# Changing a nanobody's side chains against a bacterial cupin protein

The target is a bacterial protein containing a cupin type-2 domain, and the binder is a nanobody (VHH) of 114 residues. All structures and binding outcomes here are computed predictions, not measurements.

Target sequence: MNPVNANIFKNIPDQLPEELIECIFKRDNIQIERIISQGHITPAGQWYDQDWDEWIMLLQGEATLLYEKDRQTFHLIAGDYLLIPAHTRHRVEWTPPGLHTIWLAAHLR

Starting nanobody sequence: QVQLVESGGGLVQAGGSLRLSCAASGSDVSTVNIGWYRQAPGKQRELVAAILYSGSILYADSVKGRFTLSRDNAKNTVYLQMNSLKPEDTAVYYCNVHDGGSYWGQGTQVTVSS

Predicted starting complex, target first:
Amino acid sequence: MNPVNANIFKNIPDQLPEELIECIFKRDNIQIERIISQGHITPAGQWYDQDWDEWIMLLQGEATLLYEKDRQTFHLIAGDYLLIPAHTRHRVEWTPPGLHTIWLAAHLR
Amino acid sequence: QVQLVESGGGLVQAGGSLRLSCAASGSDVSTVNIGWYRQAPGKQRELVAAILYSGSILYADSVKGRFTLSRDNAKNTVYLQMNSLKPEDTAVYYCNVHDGGSYWGQGTQVTVSS
């Protein structure tokens, strides 16, 4: 039997022209992703707006997350997690250029 | 309302020094990520230096050892000390903060002559 394990910090290209989003596993009601940012942000004027809850955890680096409602701001560092409720318009305002910021995201349906 | 006002730009010969200032209002520089970006003609805006939310300071590789970012919390101001300036440092320098949105100053021109 082949062991089935992986390390979320491995196999990361040095330079990322775009944010790297990879599905770790998926079931009907849950999808877990590794997301790697390197100065990437949500494009200007755009917001995520989902019909499902999303749980996120920062594993490395930093990020600034913004909710449209009341401009609520979250400054996330490694070890921080946040549940983004369904129908919460949100965007990534900042990730440090030149550093890998590594997220774990769970989409919960 | 968050406002950022840059100052300290100018014309300087290669090898010279300048100190840029970014005075903030409506945002506490001690509790946010804040930093300097620059944009040369025909190029995309790029990070120069930033104070991360954790307190660490990040420098672009092209300026490491030459530029120093610092913060004066009492004056709610960040500074960029630029030493050993090169012609390729010529750009408009902008201060940026993320606090209830992304806010930019008007920019200050730095011109380094050979």
């Amino acid at each position: 039997m082949n062991p089935v394990n992986a390390n979320i910090f491995k196999n990361i290209p040095d330079q990322l022209p775009e944010e790297l989003i990879e599905c770790i596993f998926k079931r009907d009601n849950i999808q877990i992703e590794r997301i790697i940012s390197q100065g990437h942000i949500t494009p200007a004027g755009q917001w995520y707006d989902q019909d499902w809850d999303e749980w996120i955890m920062l594993l490395q680096g930093e990020a600034t997350l913004l909710y449209e409602k009341d401009r609520q701001t979250f400054h996330l560092i490694a070890g921080d997690y946040l549940l983004i409720p369904a129908h919460t318009r949100h965007r990534v305002e900042w990730t440090p250029p030149g550093l890998h910021t590594i997220w774990l995201a769970a989409h919960l349906r | 309302q968050v406002q950022l006002v840059e100052s300290g730009g100018g014309l300087v010969q290669a090898g010279g020094s300048l100190r840029l200032s970014c005075a903030a209002s409506g945002s506490d520089v001690s509790t946010v990520n804040i930093g300097w970006y620059r944009q040369a003609p025909g190029k995309q805006r790029e990070l120069v230096a930033a104070i991360l939310y954790s307190g660490s300071i990040l420098y672009a590789d092209s300026v490491k050892g030459r530029f120093t970012l610092s913060r004066d919390n009492a004056k709610n101001t960040v500074y960029l000390q630029m030493n050993s300036l090169k012609p390729e440092d010529t750009a408009v320098y902008y201060c940026n903060v993320h606090d209830g949105g992304s806010y930019w100053g008007q920019g200050t021109q730095v011109t380094v002559s050979s």

The site on the target combines strand residues Thr64, His75, Glu93 and Trp94 with loop residues Gly61, Glu62, Ile77, Pro96, Pro97, Gly98 and Leu99. Numbering runs sequentially along each chain, without an antibody scheme.

The nanobody meets this site with its three binding loops, using Asn33 in CDR1, Leu52, Tyr53, Ser54 and Leu58 in CDR2, and His98, Gly100 and Ser102 in CDR3. Its framework adds Tyr37 and Leu47. Every change is made in the nanobody, and each variant is compared with the parent sequence, meaning the best design so far.

## 1. Leucine 52 to isoleucine

Once leucine 52 is changed to isoleucine, the nanobody is predicted to bind far more loosely. In the parent, this CDR2 leucine rests against the target's Glu62, Trp94 and Pro96, whereas the variant cannot be placed reliably. The two side chains are equally large and both hydrophobic, which suggests that shape matters: isoleucine branches closer to the backbone.

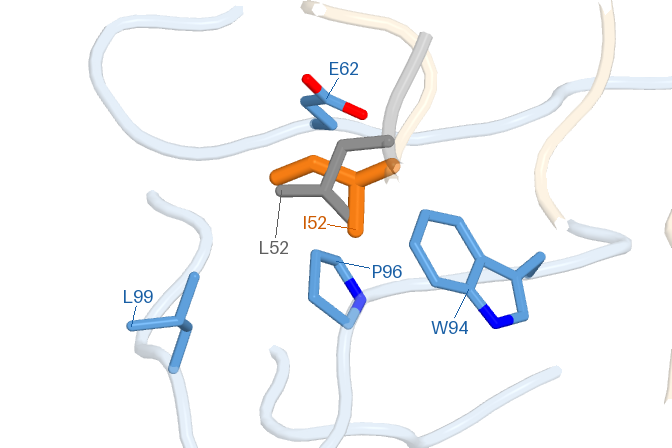
Leucine 52 (gray) to isoleucine (orange), with target residues Glu62, Trp94, Pro96 and Leu99 in blue. Only one of the repeated predictions is pictured each time, with dashes for its possible hydrogen bonds; the description keeps to bonds found in a majority of the models.

## 2. Histidine 98 to tyrosine

With histidine 98 changed to tyrosine, modelled binding is much weaker. His98, in CDR3, lies against the target's Trp94. The variant yields no trustworthy complex, so contacts cannot explain the loss. The larger ring may be hard to accommodate among the neighbors it has in this parent.

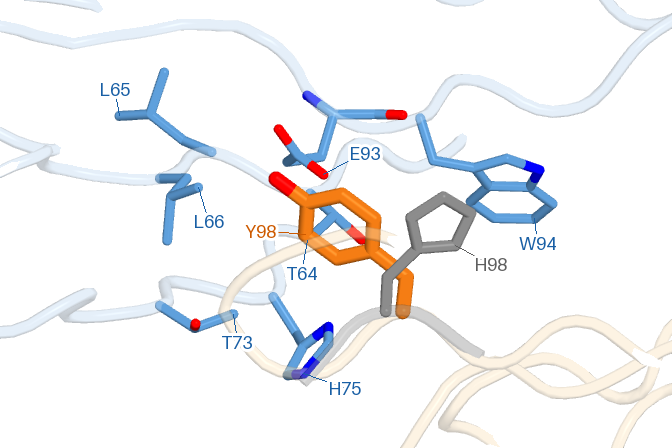
Histidine 98 to tyrosine, overlaid on the parent's pose near target Thr64, His75, Glu93 and Trp94.

## 3. Asparagine 33 to aspartate

Versus the parent sequence, asparagine 33 to aspartate is predicted to bind far worse. Asn33, in CDR1, hydrogen-bonds to the target's Thr64 and touches its Trp94; how the variant sits is uncertain. Aspartate keeps the shape but adds a negative charge, plausibly unwelcome at a site that already carries Glu62.

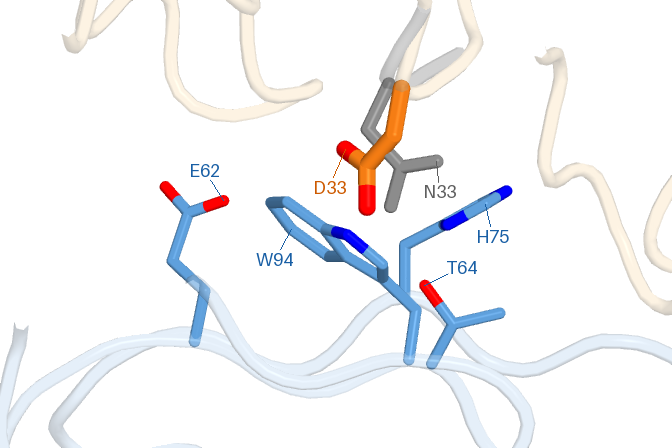
Asparagine 33 to aspartate, overlaid on the parent's pose near target Glu62, Thr64, His75 and Trp94.

## 4. Asparagine 33 to tyrosine

Once asparagine 33 is changed to tyrosine, the nanobody is predicted to bind far more tightly. Position 33 gives up its hydrogen bond to target Thr64 and now lies against both Trp94 and Pro96. Aromatic rings pair well with tryptophan and proline, which probably outweighs the lost bond.

The whole nanobody also shifts. Its Tyr37 now touches target Pro97 and hydrogen-bonds to that residue's backbone, while its Leu47 moves from target Pro97 to Leu99. Its Leu52 leaves target Pro96, and its Gly100 loses a backbone hydrogen bond to target Thr73. Some of the gain may come from this rearrangement. Tyr33 is carried forward.

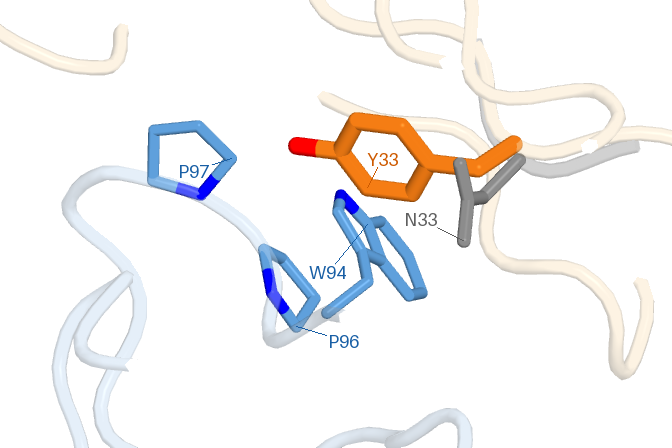
Asparagine 33 to tyrosine, with the old nanobody overlaid on the new pose beside target Trp94, Pro96 and Pro97.

## 5. Tyrosine 33 to methionine

With tyrosine 33 changed to methionine, computed binding is much weaker. The ring that covers the target's Trp94 and Pro96 is gone, and no dependable arrangement emerges. Methionine is hydrophobic but flexible, so it probably cannot replace a broad, rigid face.

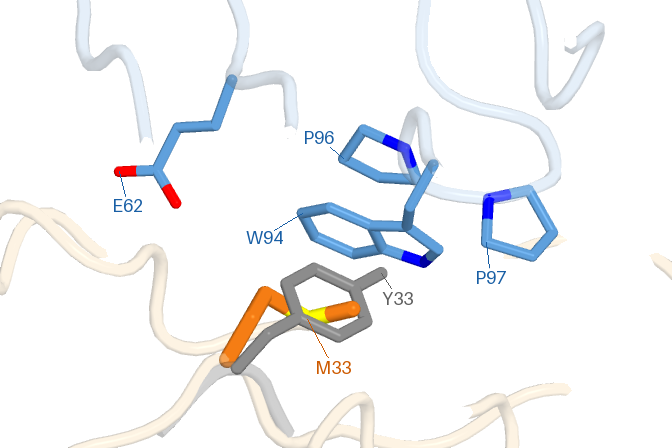
Tyrosine 33 to methionine, overlaid on the parent's pose near target Trp94, Pro96 and Pro97.

## 6. Histidine 98 to leucine

Compared with the parent sequence, histidine 98 to leucine is expected to bind far worse. Histidine contacts the target's Trp94, while the leucine variant's position is unresolved. A flat ring with a polar edge may suit this spot better than a branched aliphatic group.

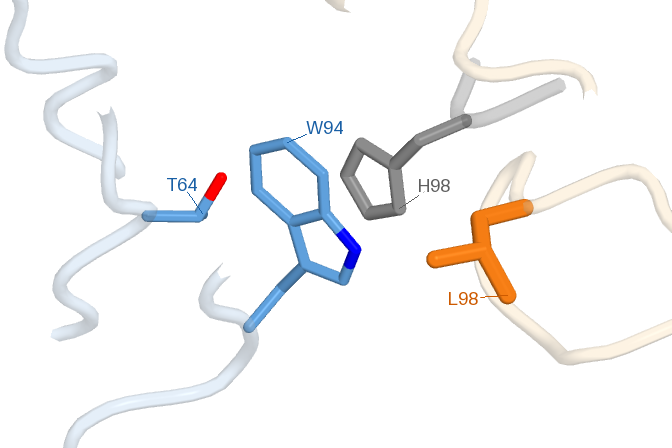
Histidine 98 to leucine, beside target Thr64 and Trp94.

## 7. Tyrosine 33 to isoleucine and leucine 52 to asparagine

Once tyrosine 33 is changed to isoleucine and leucine 52 to asparagine, predicted binding is far looser. In the parent, Tyr33 meets target Trp94 and Pro96, and Leu52 meets target Glu62. The variant finds no convincing fit. Losing the ring or making position 52 polar could each be costly, and their effects cannot be separated.

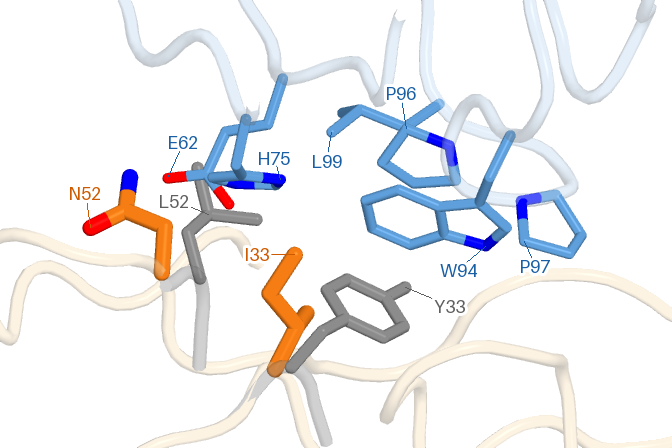
Tyrosine 33 to isoleucine and leucine 52 to asparagine, overlaid on the parent's pose near target Glu62, Trp94, Pro96 and Leu99.

## 8. Serine 54 to isoleucine

With serine 54 changed to isoleucine, the nanobody is predicted to bind much less tightly. Ser54, in CDR2, makes backbone and side-chain hydrogen bonds to the target's Glu62 and touches its Ile77. Isoleucine keeps only the Ile77 contact, and a new contact between nanobody Trp104 and target Pro97 does not compensate. A bulky nonpolar group may sit poorly beside the glutamate.

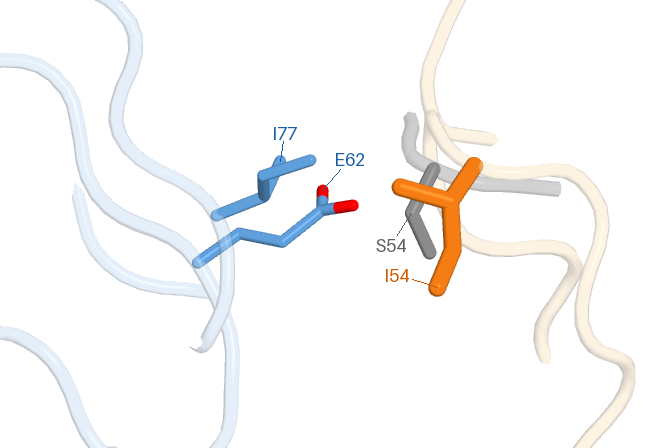
Serine 54 to isoleucine, beside target Glu62 and Ile77.

## 9. Leucine 52 to phenylalanine

Versus the parent sequence, leucine 52 to phenylalanine gives far worse modelled binding. Leucine leans on the target's Glu62, but the variant's complex is too uncertain to interpret. Together with the isoleucine result, this suggests that hydrophobicity alone is not enough at position 52.

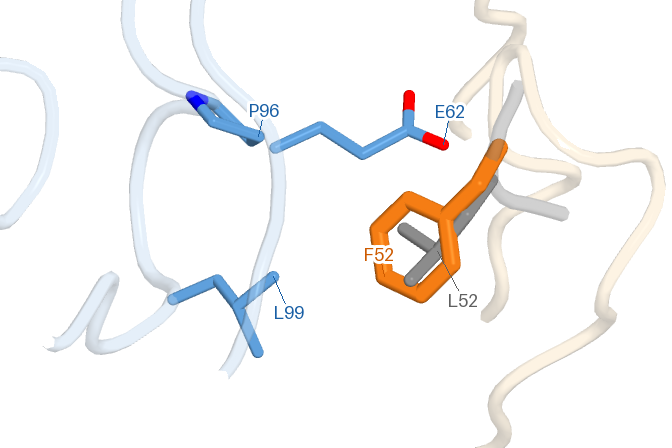
Leucine 52 to phenylalanine, beside target Glu62, Pro96 and Leu99.

## 10. Serine 54 to asparagine

Once serine 54 is changed to asparagine, the nanobody is expected to bind far more loosely. Although polar, asparagine also loses the hydrogen bonds to target Glu62 and keeps only the contact with Ile77. Nanobody His98 gains a hydrogen bond to target Trp94, without rescuing the variant. Since polar and nonpolar replacements both fare badly, serine's small size may be what counts.

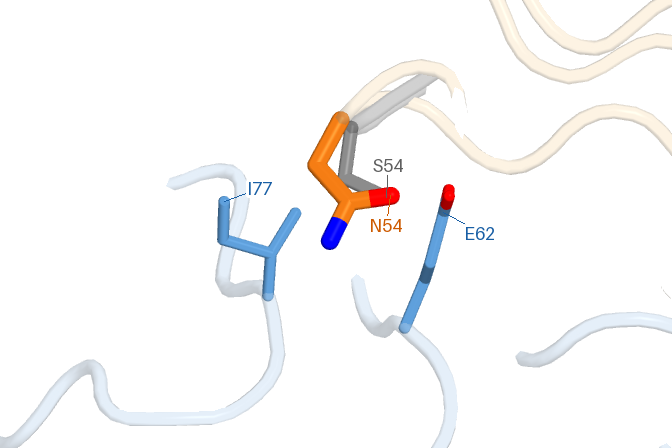
Serine 54 to asparagine, beside target Glu62 and Ile77.

## 11. Leucine 52 to glutamate

With leucine 52 changed to glutamate, predicted binding is weaker. Where leucine rests against the target's Glu62, the variant brings two negative charges together. Nanobody Ser54 also loses its hydrogen bonds to target Glu62 and its contact with Ile77, so repulsion probably disturbs this stretch of CDR2.

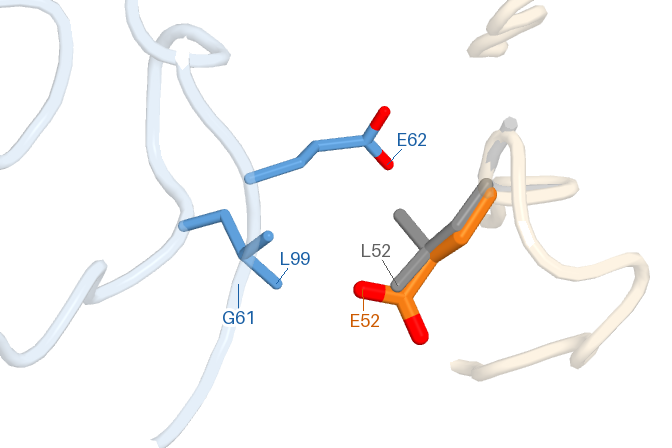
Leucine 52 to glutamate, beside target Gly61, Glu62 and Leu99.

## 12. Leucine 58 to tyrosine

Against the parent sequence, leucine 58 to tyrosine is predicted to bind better. This CDR2 position contacts the target's Leu99 both before and after the change, so no new partner explains the gain. The broader ring may simply cover that hydrophobic side chain more fully. Tyr58 joins Tyr33 in the parent sequence.

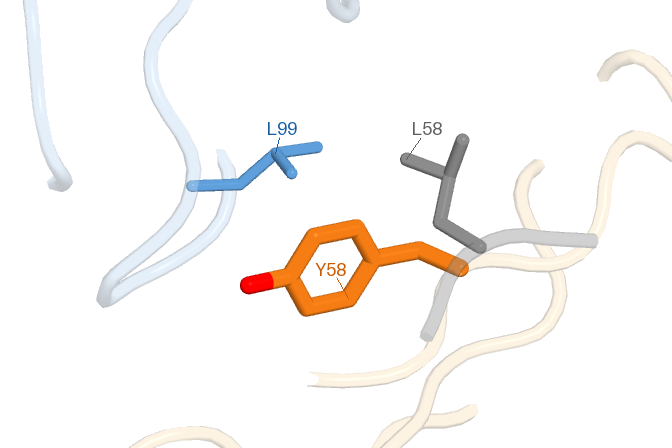
Leucine 58 to tyrosine, beside target Leu99.

## 13. Leucine 52 to lysine

Once leucine 52 is changed to lysine, computed binding is looser. In the current parent, leucine touches the target's Glu62 and Leu99. Lysine keeps only the Glu62 contact, and no salt bridge appears despite the opposite charges. The variant seems to surrender hydrophobic packing and get little in return.

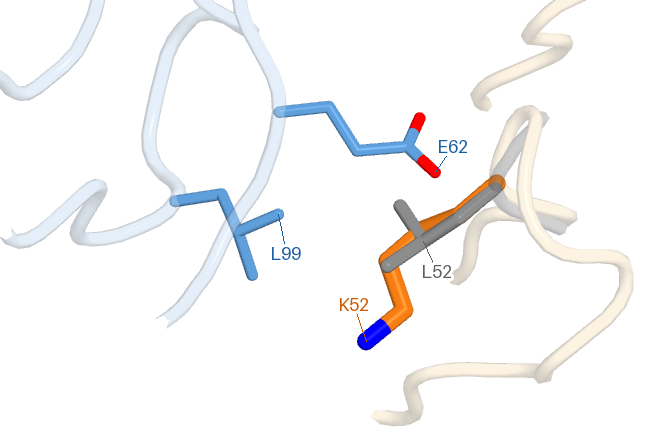
Leucine 52 to lysine, beside target Glu62 and Leu99.

## 14. Tyrosine 33 to leucine and tyrosine 53 to alanine

With tyrosine 33 changed to leucine and tyrosine 53 to alanine, the nanobody is predicted to bind far less tightly. Its Tyr33 normally covers target Trp94 and Pro96. Its Tyr53, in CDR2, lies against target Glu62, His75 and Trp94 and makes a backbone hydrogen bond to Glu62. The variant has no reliable docking position. Removing both rings probably strips away too much packing, though neither change can be blamed alone.

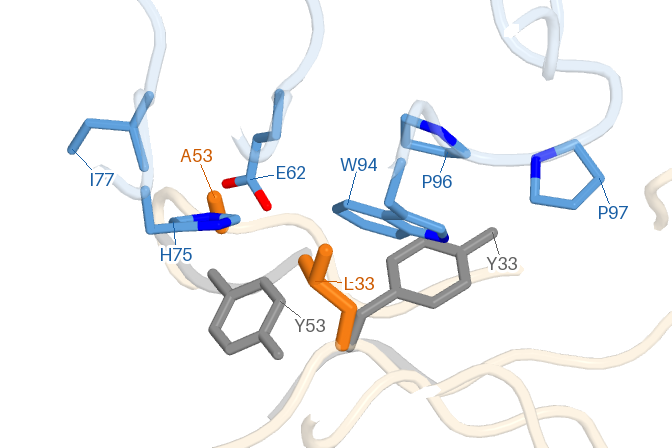
Tyrosine 33 to leucine and tyrosine 53 to alanine, overlaid on the parent's pose near target Glu62, His75, Trp94 and Pro96.

## 15. Tyrosine 53 to proline

Versus the parent sequence, tyrosine 53 to proline is expected to bind worse. Proline still touches the target's His75 and Trp94, but loses both the packing and the backbone hydrogen bond with Glu62. A likely cause is that proline has no backbone NH to donate and constrains the loop.

Elsewhere, nanobody Tyr33 gains packing and a hydrogen bond with target Pro97, and nanobody Leu52 reaches target Pro96. In exchange, the nanobody's Tyr37 and Ser54 stop packing against target Pro97 and Ile77, respectively.

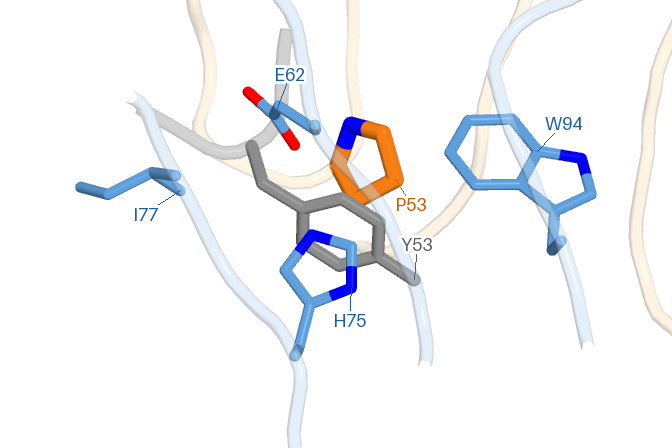
Tyrosine 53 to proline, beside target Glu62, His75, Ile77 and Trp94.

## 16. Tyrosine 53 to asparagine

Once tyrosine 53 is changed to asparagine, the nanobody is predicted to bind about as before. Asparagine no longer packs against target Glu62 or Trp94, but it keeps the backbone hydrogen bond to Glu62, still touches His75 and adds a hydrogen bond to it.

Nearby, nanobody Tyr33 picks up target Glu62, nanobody Leu52 moves from target Glu62 to Gly61, and nanobody His98 hydrogen-bonds to target Trp94. The nanobody's Ser54 loses its hydrogen bonds to Glu62. Gains and losses seem to cancel, suggesting that neither those serine bonds nor a ring at 53 is indispensable. The parent sequence stays unchanged.

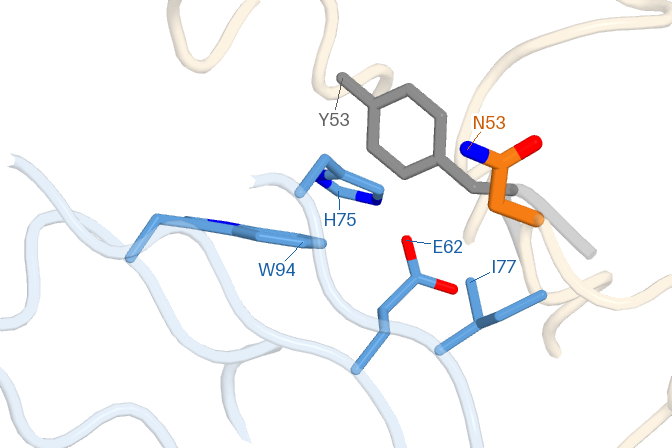
Tyrosine 53 to asparagine, beside target Glu62, His75, Ile77 and Trp94.

## 17. Tyrosine 53 to valine and histidine 98 to tyrosine

With tyrosine 53 changed to valine and histidine 98 to tyrosine, modelled binding is tighter. Val53 keeps the backbone hydrogen bond and packing with target Glu62, but trades His75 and Trp94 for Ile77. Where histidine touches only target Trp94, Tyr98 also reaches Thr64 and His75. As in variant 16, the nanobody's Tyr33 gains target Glu62, its Leu52 gains target Gly61, and its Ser54 loses the hydrogen bonds to Glu62.

The same tyrosine at 98 fares very badly in variant 2. Perhaps the smaller valine frees room for it beside target His75 and Trp94. However, this parent also differs at positions 33 and 58, and neither new change is tested alone in it. Both are carried forward.

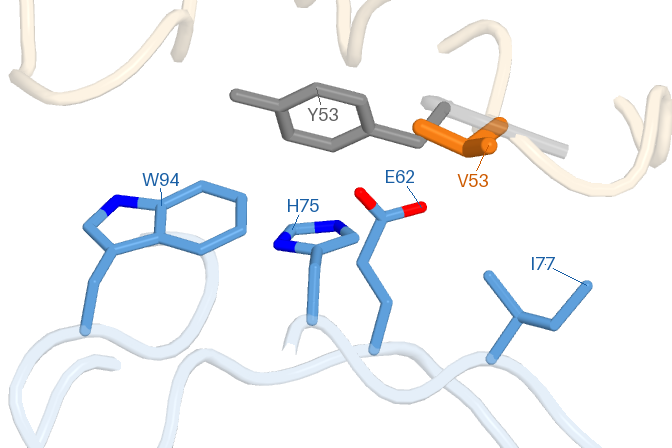
Tyrosine 53 to valine, beside target Glu62, His75, Ile77 and Trp94.

## 18. Tyrosine 98 to lysine

Compared with the parent sequence, tyrosine 98 to lysine is predicted to bind far worse. Tyrosine spans the target's Thr64, His75 and Trp94, whereas the variant settles into no credible complex. A slender, charged chain is probably a poor match for this largely aromatic patch.

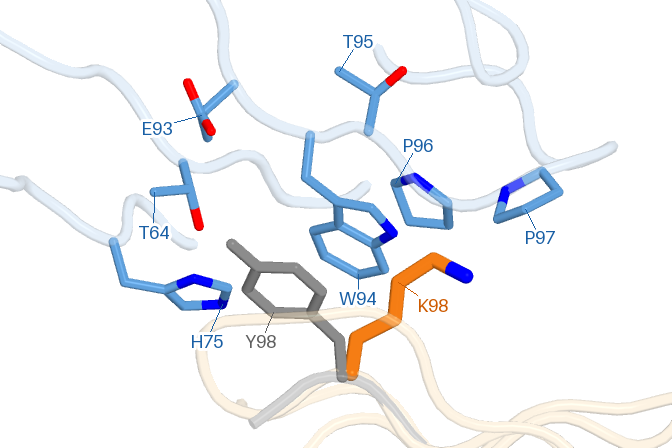
Tyrosine 98 to lysine, overlaid on the parent's pose near target Thr64, His75, Glu93 and Trp94.

## 19. Leucine 52 to asparagine and tyrosine 98 to methionine

Once leucine 52 is changed to asparagine and tyrosine 98 to methionine, computed binding is far looser. The parent's Leu52 touches target Gly61 and Leu99, and its Tyr98 covers target Thr64, His75 and Trp94. The variant's contacts cannot be assigned with confidence. Lost packing at either position, or both, could be responsible.

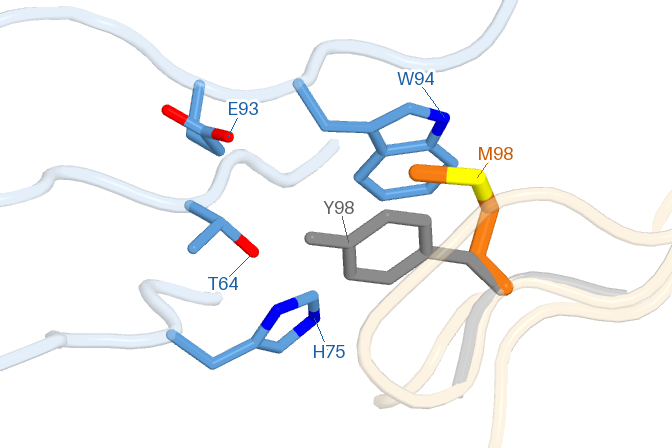
Tyrosine 98 to methionine, overlaid on the parent's pose near target Thr64, His75, Glu93 and Trp94.

## The resulting nanobody

Variant 17 is the best design overall and is predicted to bind far better than the start, with a confidently modelled interface. It carries asparagine 33 to tyrosine, tyrosine 53 to valine, leucine 58 to tyrosine and histidine 98 to tyrosine.

Final sequence: QVQLVESGGGLVQAGGSLRLSCAASGSDVSTVYIGWYRQAPGKQRELVAAILVSGSIYYADSVKGRFTLSRDNAKNTVYLQMNSLKPEDTAVYYCNVYDGGSYWGQGTQVTVSS

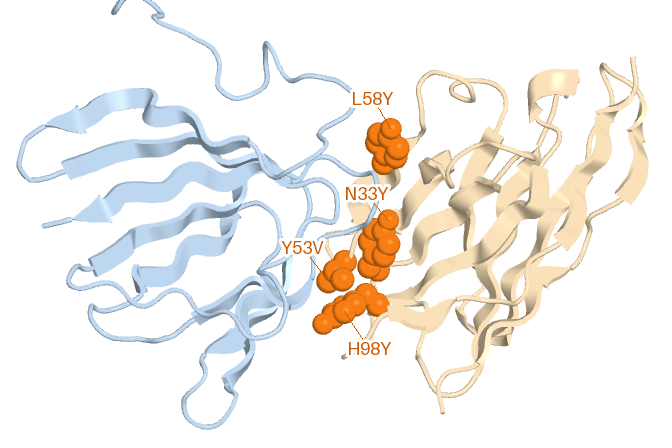
The final complex, with the target pale blue, the nanobody pale orange and side chains that differ from the start as orange spheres.

## What this target wants from a binder

The predictions favor aromatic rings around the target's Trp94. The nanobody's Tyr33 covers it along with target Pro96 and Glu62, while its Tyr98 extends to target Thr64 and His75. That second tyrosine depends on context: it is favored alongside Val53, Tyr33 and Tyr58, but not alone in the starting sequence.

In CDR2, the predictions favor leucine at 52, a residue at 53 that preserves the backbone hydrogen bond to target Glu62, a small serine at 54 beside target Ile77, and tyrosine at 58 against target Leu99. Framework Tyr37 and Leu47, never varied here, complete the interface along the target's Pro97 to Leu99 loop.

The predictions disfavor trading the rings at nanobody positions 33 and 98 for nonaromatic chains, adding charge at 33, 52 or 98, reshaping Leu52, placing proline at 53 and enlarging Ser54. Overall, they appear to reward well-fitted packing more than additional hydrogen bonds.